The starting design is a nanobody that sits across the strands and neighbouring loops of its target, the DUF3558 domain-containing protein from Actinokineospora spheciospongiae. Every structure and every effect on binding described here is predicted by computation, not measured.

Target sequence: MASLDPCEMLTDAQKRTLGVTGEPKPNETTSSKYCQWQVDDNPAVPDGYALGVLVFPESGIDQVNAVGEKTPVTVGSRRAIQSVRAGGSVCAISIEVTATSRVDVQASGDDAPELCTAALDAAKVVEPELP

Starting nanobody: QVQLQESGGGLVQAGGSLRLSCAAAGRISSDDNMGWFRQAPGKEREFVGTMVPVFDKTYYADSVKGRFIISRDNAKNTVYLQMNSLKPEDTAVYYCAASTEVDNYEGDMDYWGQGTQVTVSS

Numbering is sequential along each chain, and target residues are always labelled as such. In CDR2, Val54 rests on target Asn27 and Tyr34, Phe55 on target Tyr34, Leu54 and Gln106, and Tyr59 on target Ala86 and Val90. In CDR3, Glu101 through Glu106 cover target Phe56, Asn65, Val67, Arg85 and Ala86, and Asp103 forms a salt bridge with target Arg102. Each design is compared with its parent, the best design so far.

## Design 1: a CDR3 glutamate

Q: What does Glu106→Ile do?

A: Predicted binding is greatly reduced. Glu106 lies against target Val67 and Arg85 and hydrogen-bonds to the backbone of target Ala86. Isoleucine's side chain cannot make that bond, which may be why no reliable pose emerges.

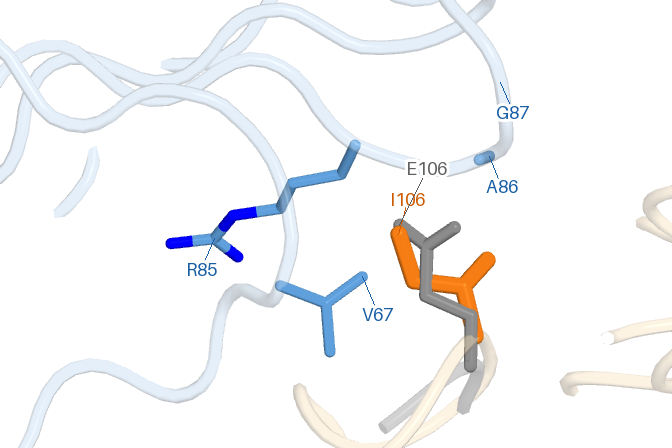
Glu106→Ile laid onto the parent's pose, with the old side chain gray, the new one orange, and target Val67, Arg85 and Ala86 blue. Here and below, any dashes link polar atoms that lie close in one sampled model; the text goes by what most predictions agree on, which may be fewer bonds.

## Design 2: a longer side chain

Q: How does Val54→Met fare?

A: It scores above the parent and replaces it. Valine touches target Asn27 and Tyr34; methionine keeps target Tyr34, reaches target Leu54, and moves its backbone hydrogen bond from target Asn27 to Gln36. The whole pose shifts, bringing Asp31 to target Asn27 and Phe55 to target Gln36 and Ala50, so the benefit may be spread widely.

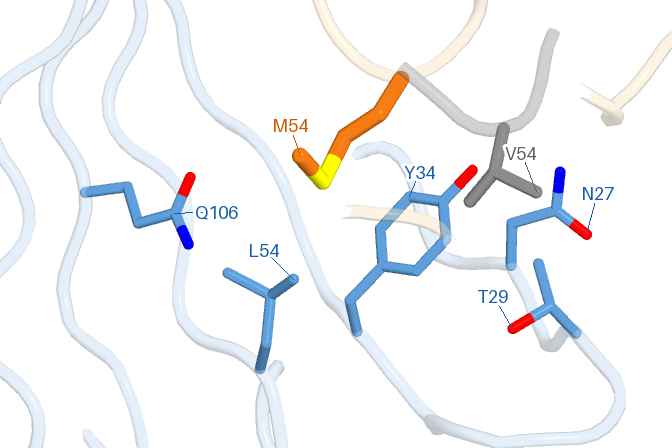
Val54→Met beside target Asn27, Tyr34 and Leu54.

## Design 3: a ring for an amide

Q: What follows from Asn104→Phe?

A: The design is far inferior by the score. Asn104 rests against target Asn65, whereas the variant cannot be placed with confidence. A rigid ring may be too bulky here.

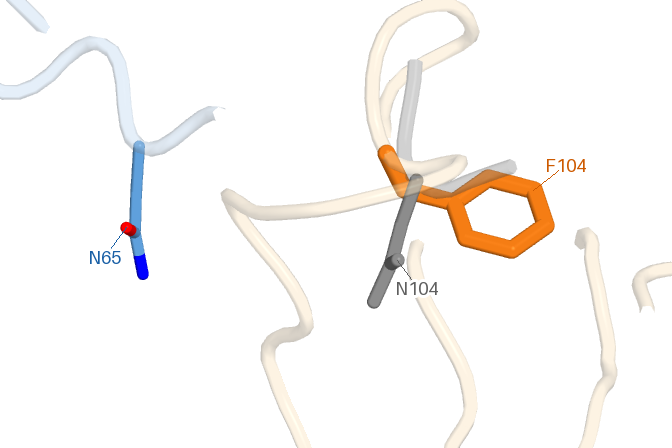
Asn104→Phe beside target Asn65.

## Design 4: a hydroxyl

Q: What is the effect of Tyr105→Phe?

A: Predicted binding is essentially unchanged, and the parent stays. Tyrosine contacts target Arg85, Ala86 and Val90 and hydrogen-bonds to target Gln106; phenylalanine retains only target Arg85. In the shifted pose Met54 gains target Glu28 and Thr29, perhaps compensating.

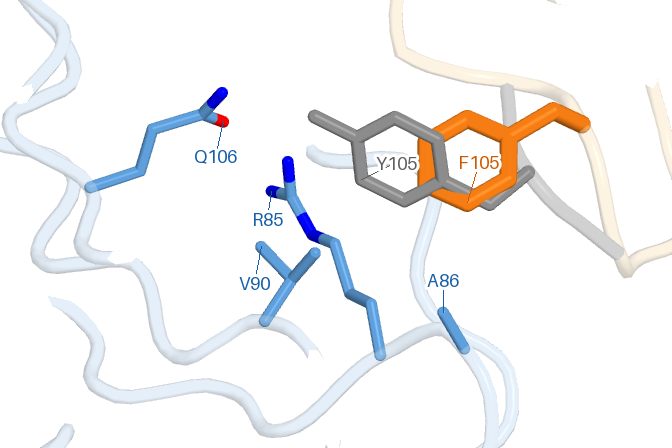
Tyr105→Phe with target Arg85, Ala86, Val90 and Gln106.

## Design 5: the CDR2 ring

Q: Where does Phe55→Val score?

A: Below the parent. The ring spans target Gln36, Ala50, Gly52, Gln106 and Ser108, of which valine reaches only the last. New hydrogen bonds between Asp103 and target Asn65 apparently do not repay the lost coverage.

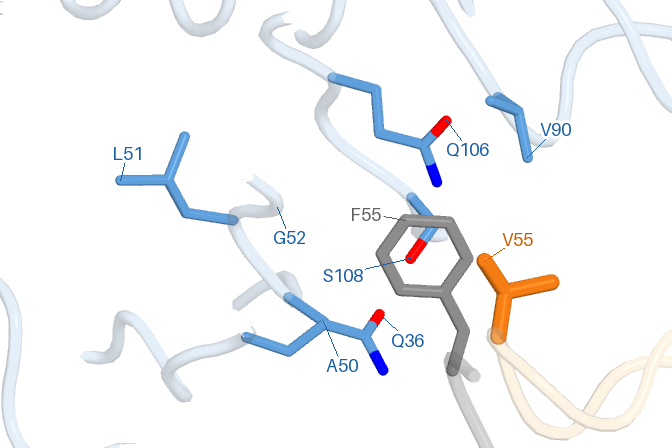
Phe55→Val with target Gln36, Ala50, Gly52, Gln106 and Ser108.

## Design 6: a glycine

Q: What happens with Gly107→Tyr?

A: The modelled interaction gets weaker. Glycine only grazes target Val67, while tyrosine packs against it and Asn104 gains a hydrogen bond to target Asn65. These contacts do not explain the decline; the loop may prefer glycine's backbone freedom.

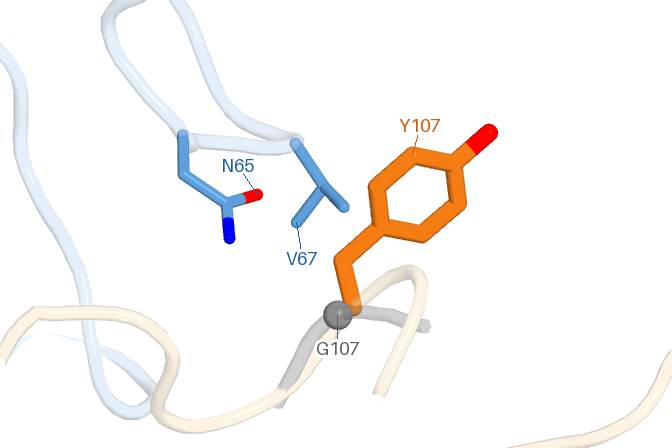
Gly107→Tyr near target Asn65 and Val67.

## Design 7: two neighbours

Q: How does Asn104→Ile/Tyr105→Met compare?

A: It scores far below the parent. No dependable pose remains to replace Asn104's contact with target Asn65 or Tyr105's with target Arg85, Ala86, Val90 and Gln106. Branching near the backbone at 104, losing the ring at 105, or both could be responsible.

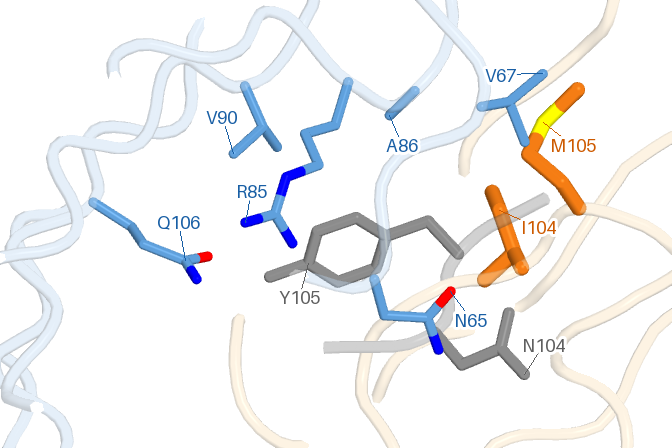
Asn104→Ile/Tyr105→Met laid onto the parent's pose, near target Asn65, Arg85 and Ala86.

## Design 8: changes in two loops

Q: What comes of Met54→Val/Thr100→Lys/Glu106→Asp?

A: It scores about level with the parent, which is retained. Position 54 trades target Tyr34, Gln36 and Leu54 for target Asn27 and Thr29. Thr100 skims target Ser31, while lysine finds no lasting partner. Asp106 preserves glutamate's hydrogen bonds to the backbone of target Ala86 and Gly87, suggesting that the shorter acid suffices.

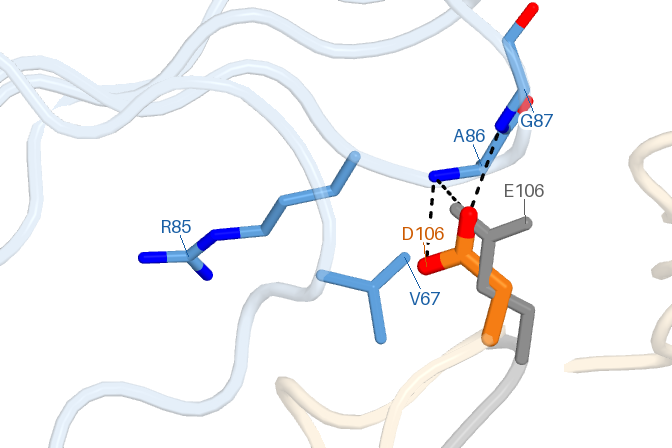
Glu106→Asp beside target Arg85, Ala86 and Gly87.

## Design 9: a polar residue at 55

Q: And Phe55→Thr?

A: Predicted binding falls sharply. Phenylalanine's broad contact, including target Ala50, Gly52 and Gln106, gives way to an uncertain pose. Threonine resembles valine in shape, so polarity may add to the cost of being small.

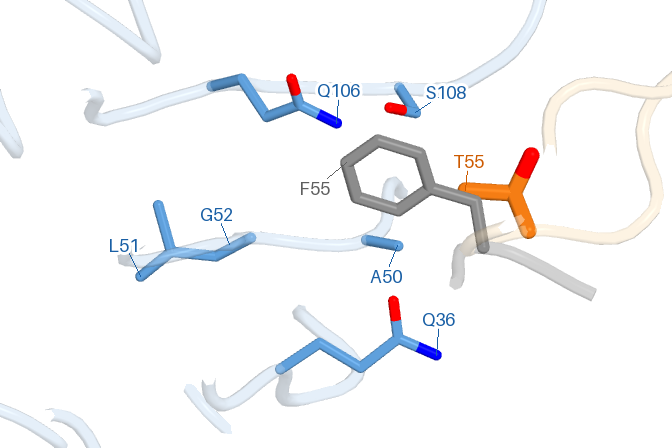
Phe55→Thr with target Gln36, Ala50, Gly52 and Gln106.

## Design 10: charge and backbone

Q: What does Asp103→Thr/Gly107→Pro do?

A: The modelled interaction gets much weaker, with no trustworthy pose. In the parent, Asp103 forms salt bridges with target Arg85 and Arg102, and Gly107 brushes target Val67. Threonine removes the charge and proline constrains the backbone, but their effects cannot be separated here.

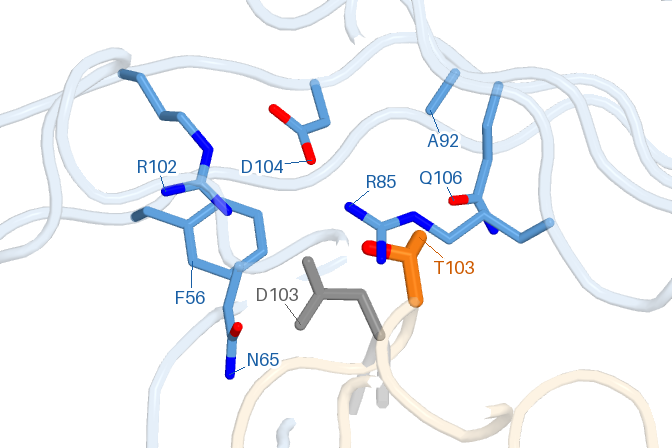
Asp103→Thr among target Phe56, Arg85, Arg102 and Asp104.

## Design 11: flexible side chains

Q: How does Phe55→Met/Tyr105→Gln/Glu106→Met turn out?

A: It is far inferior by the score, and its placement is unresolved. It removes the ring lying on target Ala50 and Gly52, the ring on target Arg85, and the acid bonded to target Ala86 and Gly87. Any of these losses could matter.

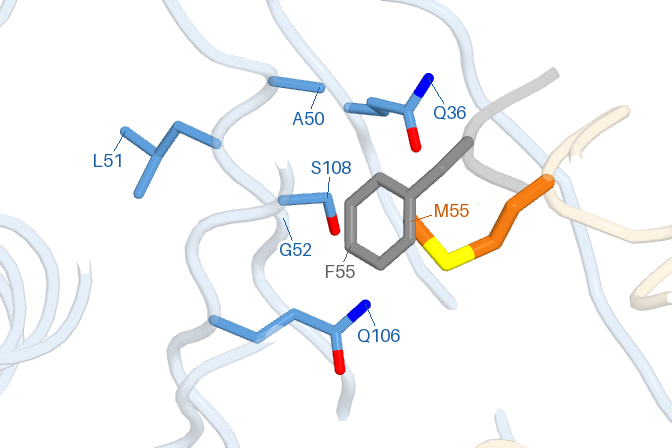
Phe55→Met with target Gln36, Ala50, Gly52 and Gln106.

## Design 12: the aspartate alone

Q: What about Asp103→Ser?

A: Predicted binding is greatly reduced, and no convincing pose forms. Aspartate packs against target Phe56 and pairs with target Arg85 and Arg102; neutral serine cannot form those salt bridges. The charge therefore seems valuable despite the like-charged target Asp104 nearby.

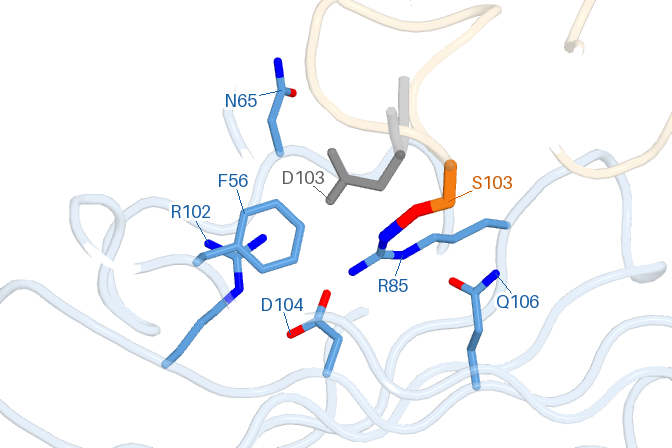
Asp103→Ser among target Phe56, Arg85, Arg102 and Asp104.

## Design 13: branching and trimming

Q: Where does Met54→Ile/Thr100→Ala land?

A: It is superior by the score and becomes the parent. Methionine packs against target Tyr34 and Leu54; isoleucine nestles among target Asn27, Glu28, Thr29, Ser32 and Tyr34, with a backbone hydrogen bond to target Asn27. Position 100 only skims target Ser31, before and after. The contacts point toward isoleucine, though neither mutation is tested alone.

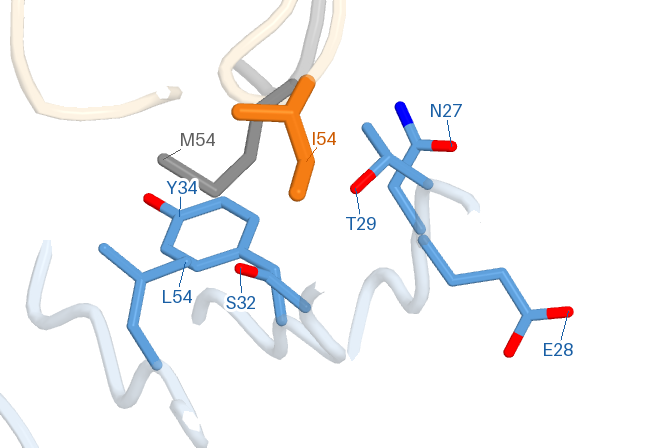
Met54→Ile, with the old binder laid onto the new pose, beside target Asn27, Glu28, Thr29, Ser32 and Tyr34.

## Design 14: a CDR2 lysine

Q: What is the result of Lys57→Met?

A: Predicted binding is about the same, so the parent stands. Neither side chain holds a steady contact with the target, which probably explains the indifference.

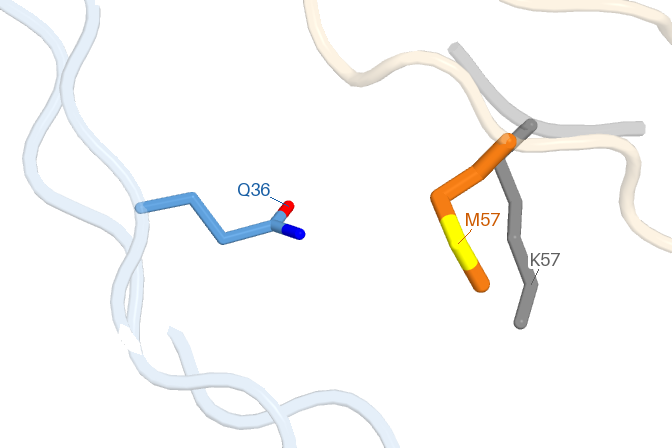
Lys57→Met with target Gln36.

## Design 15: three positions

Q: How does Lys57→Met/Asn104→Leu/Glu106→Asp fare?

A: The modelled interaction gets stronger, and all three mutations are carried forward. Met57 lightly touches target Gln36 and Ser108, where lysine has no stable partner. Leu104 takes over asparagine's packing on target Asn65, so this position can accept some hydrophobic side chains. Asp106 keeps the bond to the backbone of target Ala86 and packs there instead of on target Val67. Framework residues Phe47 and Lys65 gain target Ala86 and Ser89, respectively. The nanobody may sit more snugly, but no single mutation can take the credit.

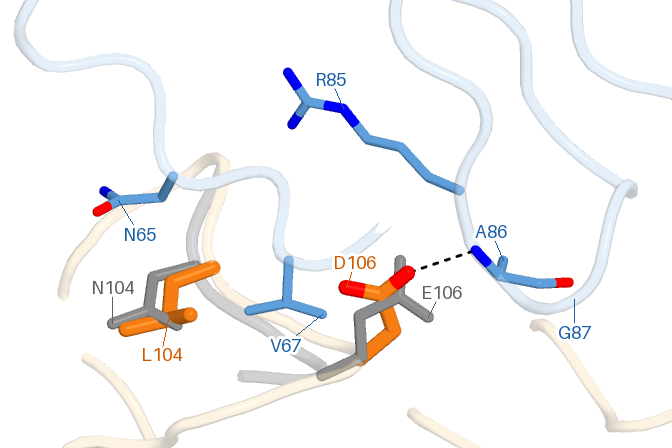
Asn104→Leu/Glu106→Asp with target Asn65, Val67 and Ala86.

## Design 16: a CDR2 aspartate

Q: What does Asp56→Gly do?

A: It roughly ties with the parent by the score and is not kept. Aspartate's salt bridge with target Lys25 disappears, and glycine offers no replacement. That ion pair may contribute little, as is common when water competes for the charges.

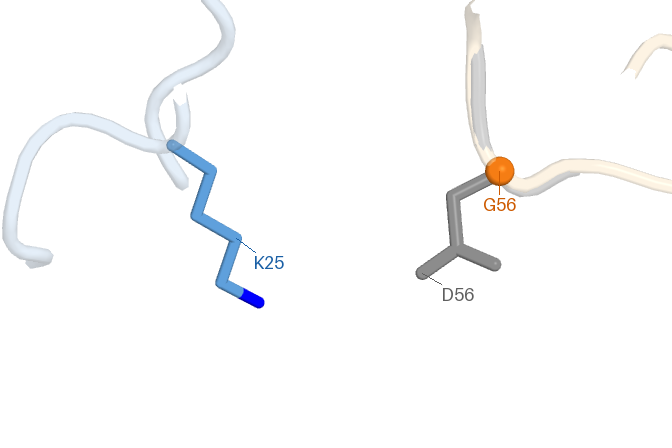
Asp56→Gly beside target Lys25.

## Design 17: aromatic to aliphatic

Q: How does Phe55→Leu compare?

A: Predicted binding is reduced. In this parent the ring covers target Tyr34, Leu54 and Gln106. Leucine loses the last of these, and neighbouring Ile54 loses target Glu28. Hydrophobicity alone seems no substitute for a broad, flat ring.

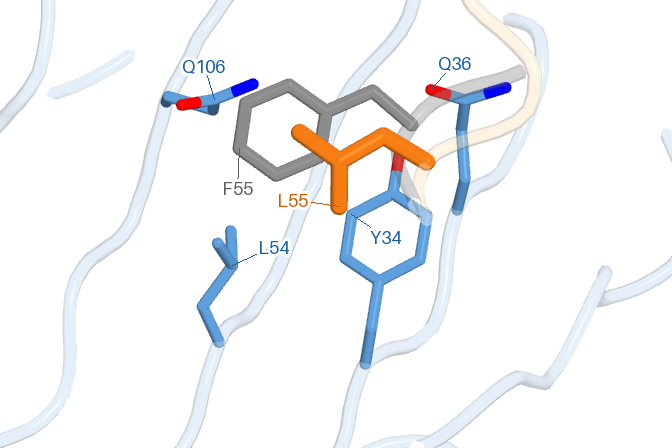
Phe55→Leu with target Tyr34, Leu54 and Gln106.

## Design 18: an isomer and an amide

Q: What follows from Ile54→Leu/Tyr105→Asn?

A: It scores far below the parent, with no credible pose. Moving the branch at 54 may disturb isoleucine's fit against target Asn27, Thr29 and Tyr34, while asparagine removes the ring lying on target Arg85. Either could account for the drop.

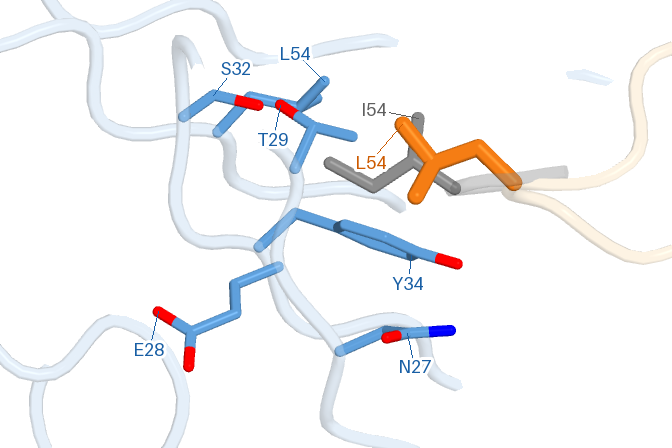
Ile54→Leu beside target Asn27, Glu28, Thr29, Ser32 and Tyr34.

## What this target wants

The best overall is design 15, which scores far above the start and has a confidently predicted interface. Its net mutations are Val54→Ile/Lys57→Met/Thr100→Ala/Asn104→Leu/Glu106→Asp.

Final sequence: QVQLQESGGGLVQAGGSLRLSCAAAGRISSDDNMGWFRQAPGKEREFVGTMVPIFDMTYYADSVKGRFIISRDNAKNTVYLQMNSLKPEDTAVYYCAASAEVDLYDGDMDYWGQGTQVTVSS

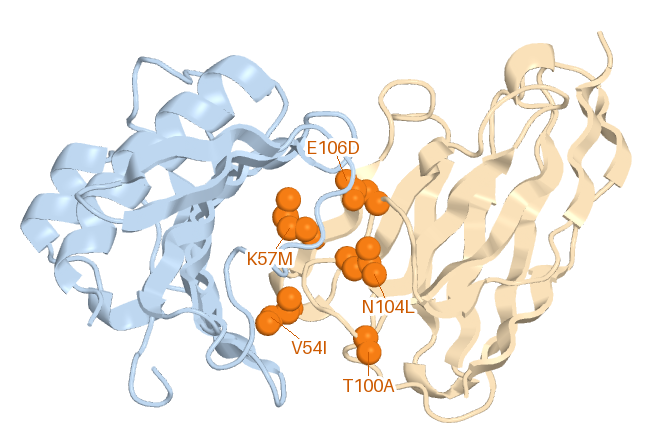
The final complex, with the target pale blue, the binder pale orange, and side chains that differ from the start as orange spheres.

In CDR2, the predictions favor a hydrophobic pair: isoleucine at 54, as in the best design, against target Asn27 and Tyr34, and phenylalanine at 55 across target Tyr34, Leu54 and Gln106. In CDR3 they favor aspartate at 103 facing target Arg102, and either acid at 106 to bond with the backbone of target Ala86. They also appear to favor an aromatic ring at 105 on target Arg85, although that ring is only ever removed alongside other mutations. Asparagine or leucine serves at 104 beside target Asn65, while 56, 57 and 100 look tolerant.

The predictions disfavor smaller or polar residues at 55, loss of the charge at 103 or 106, and bulky rings at 104 or 107.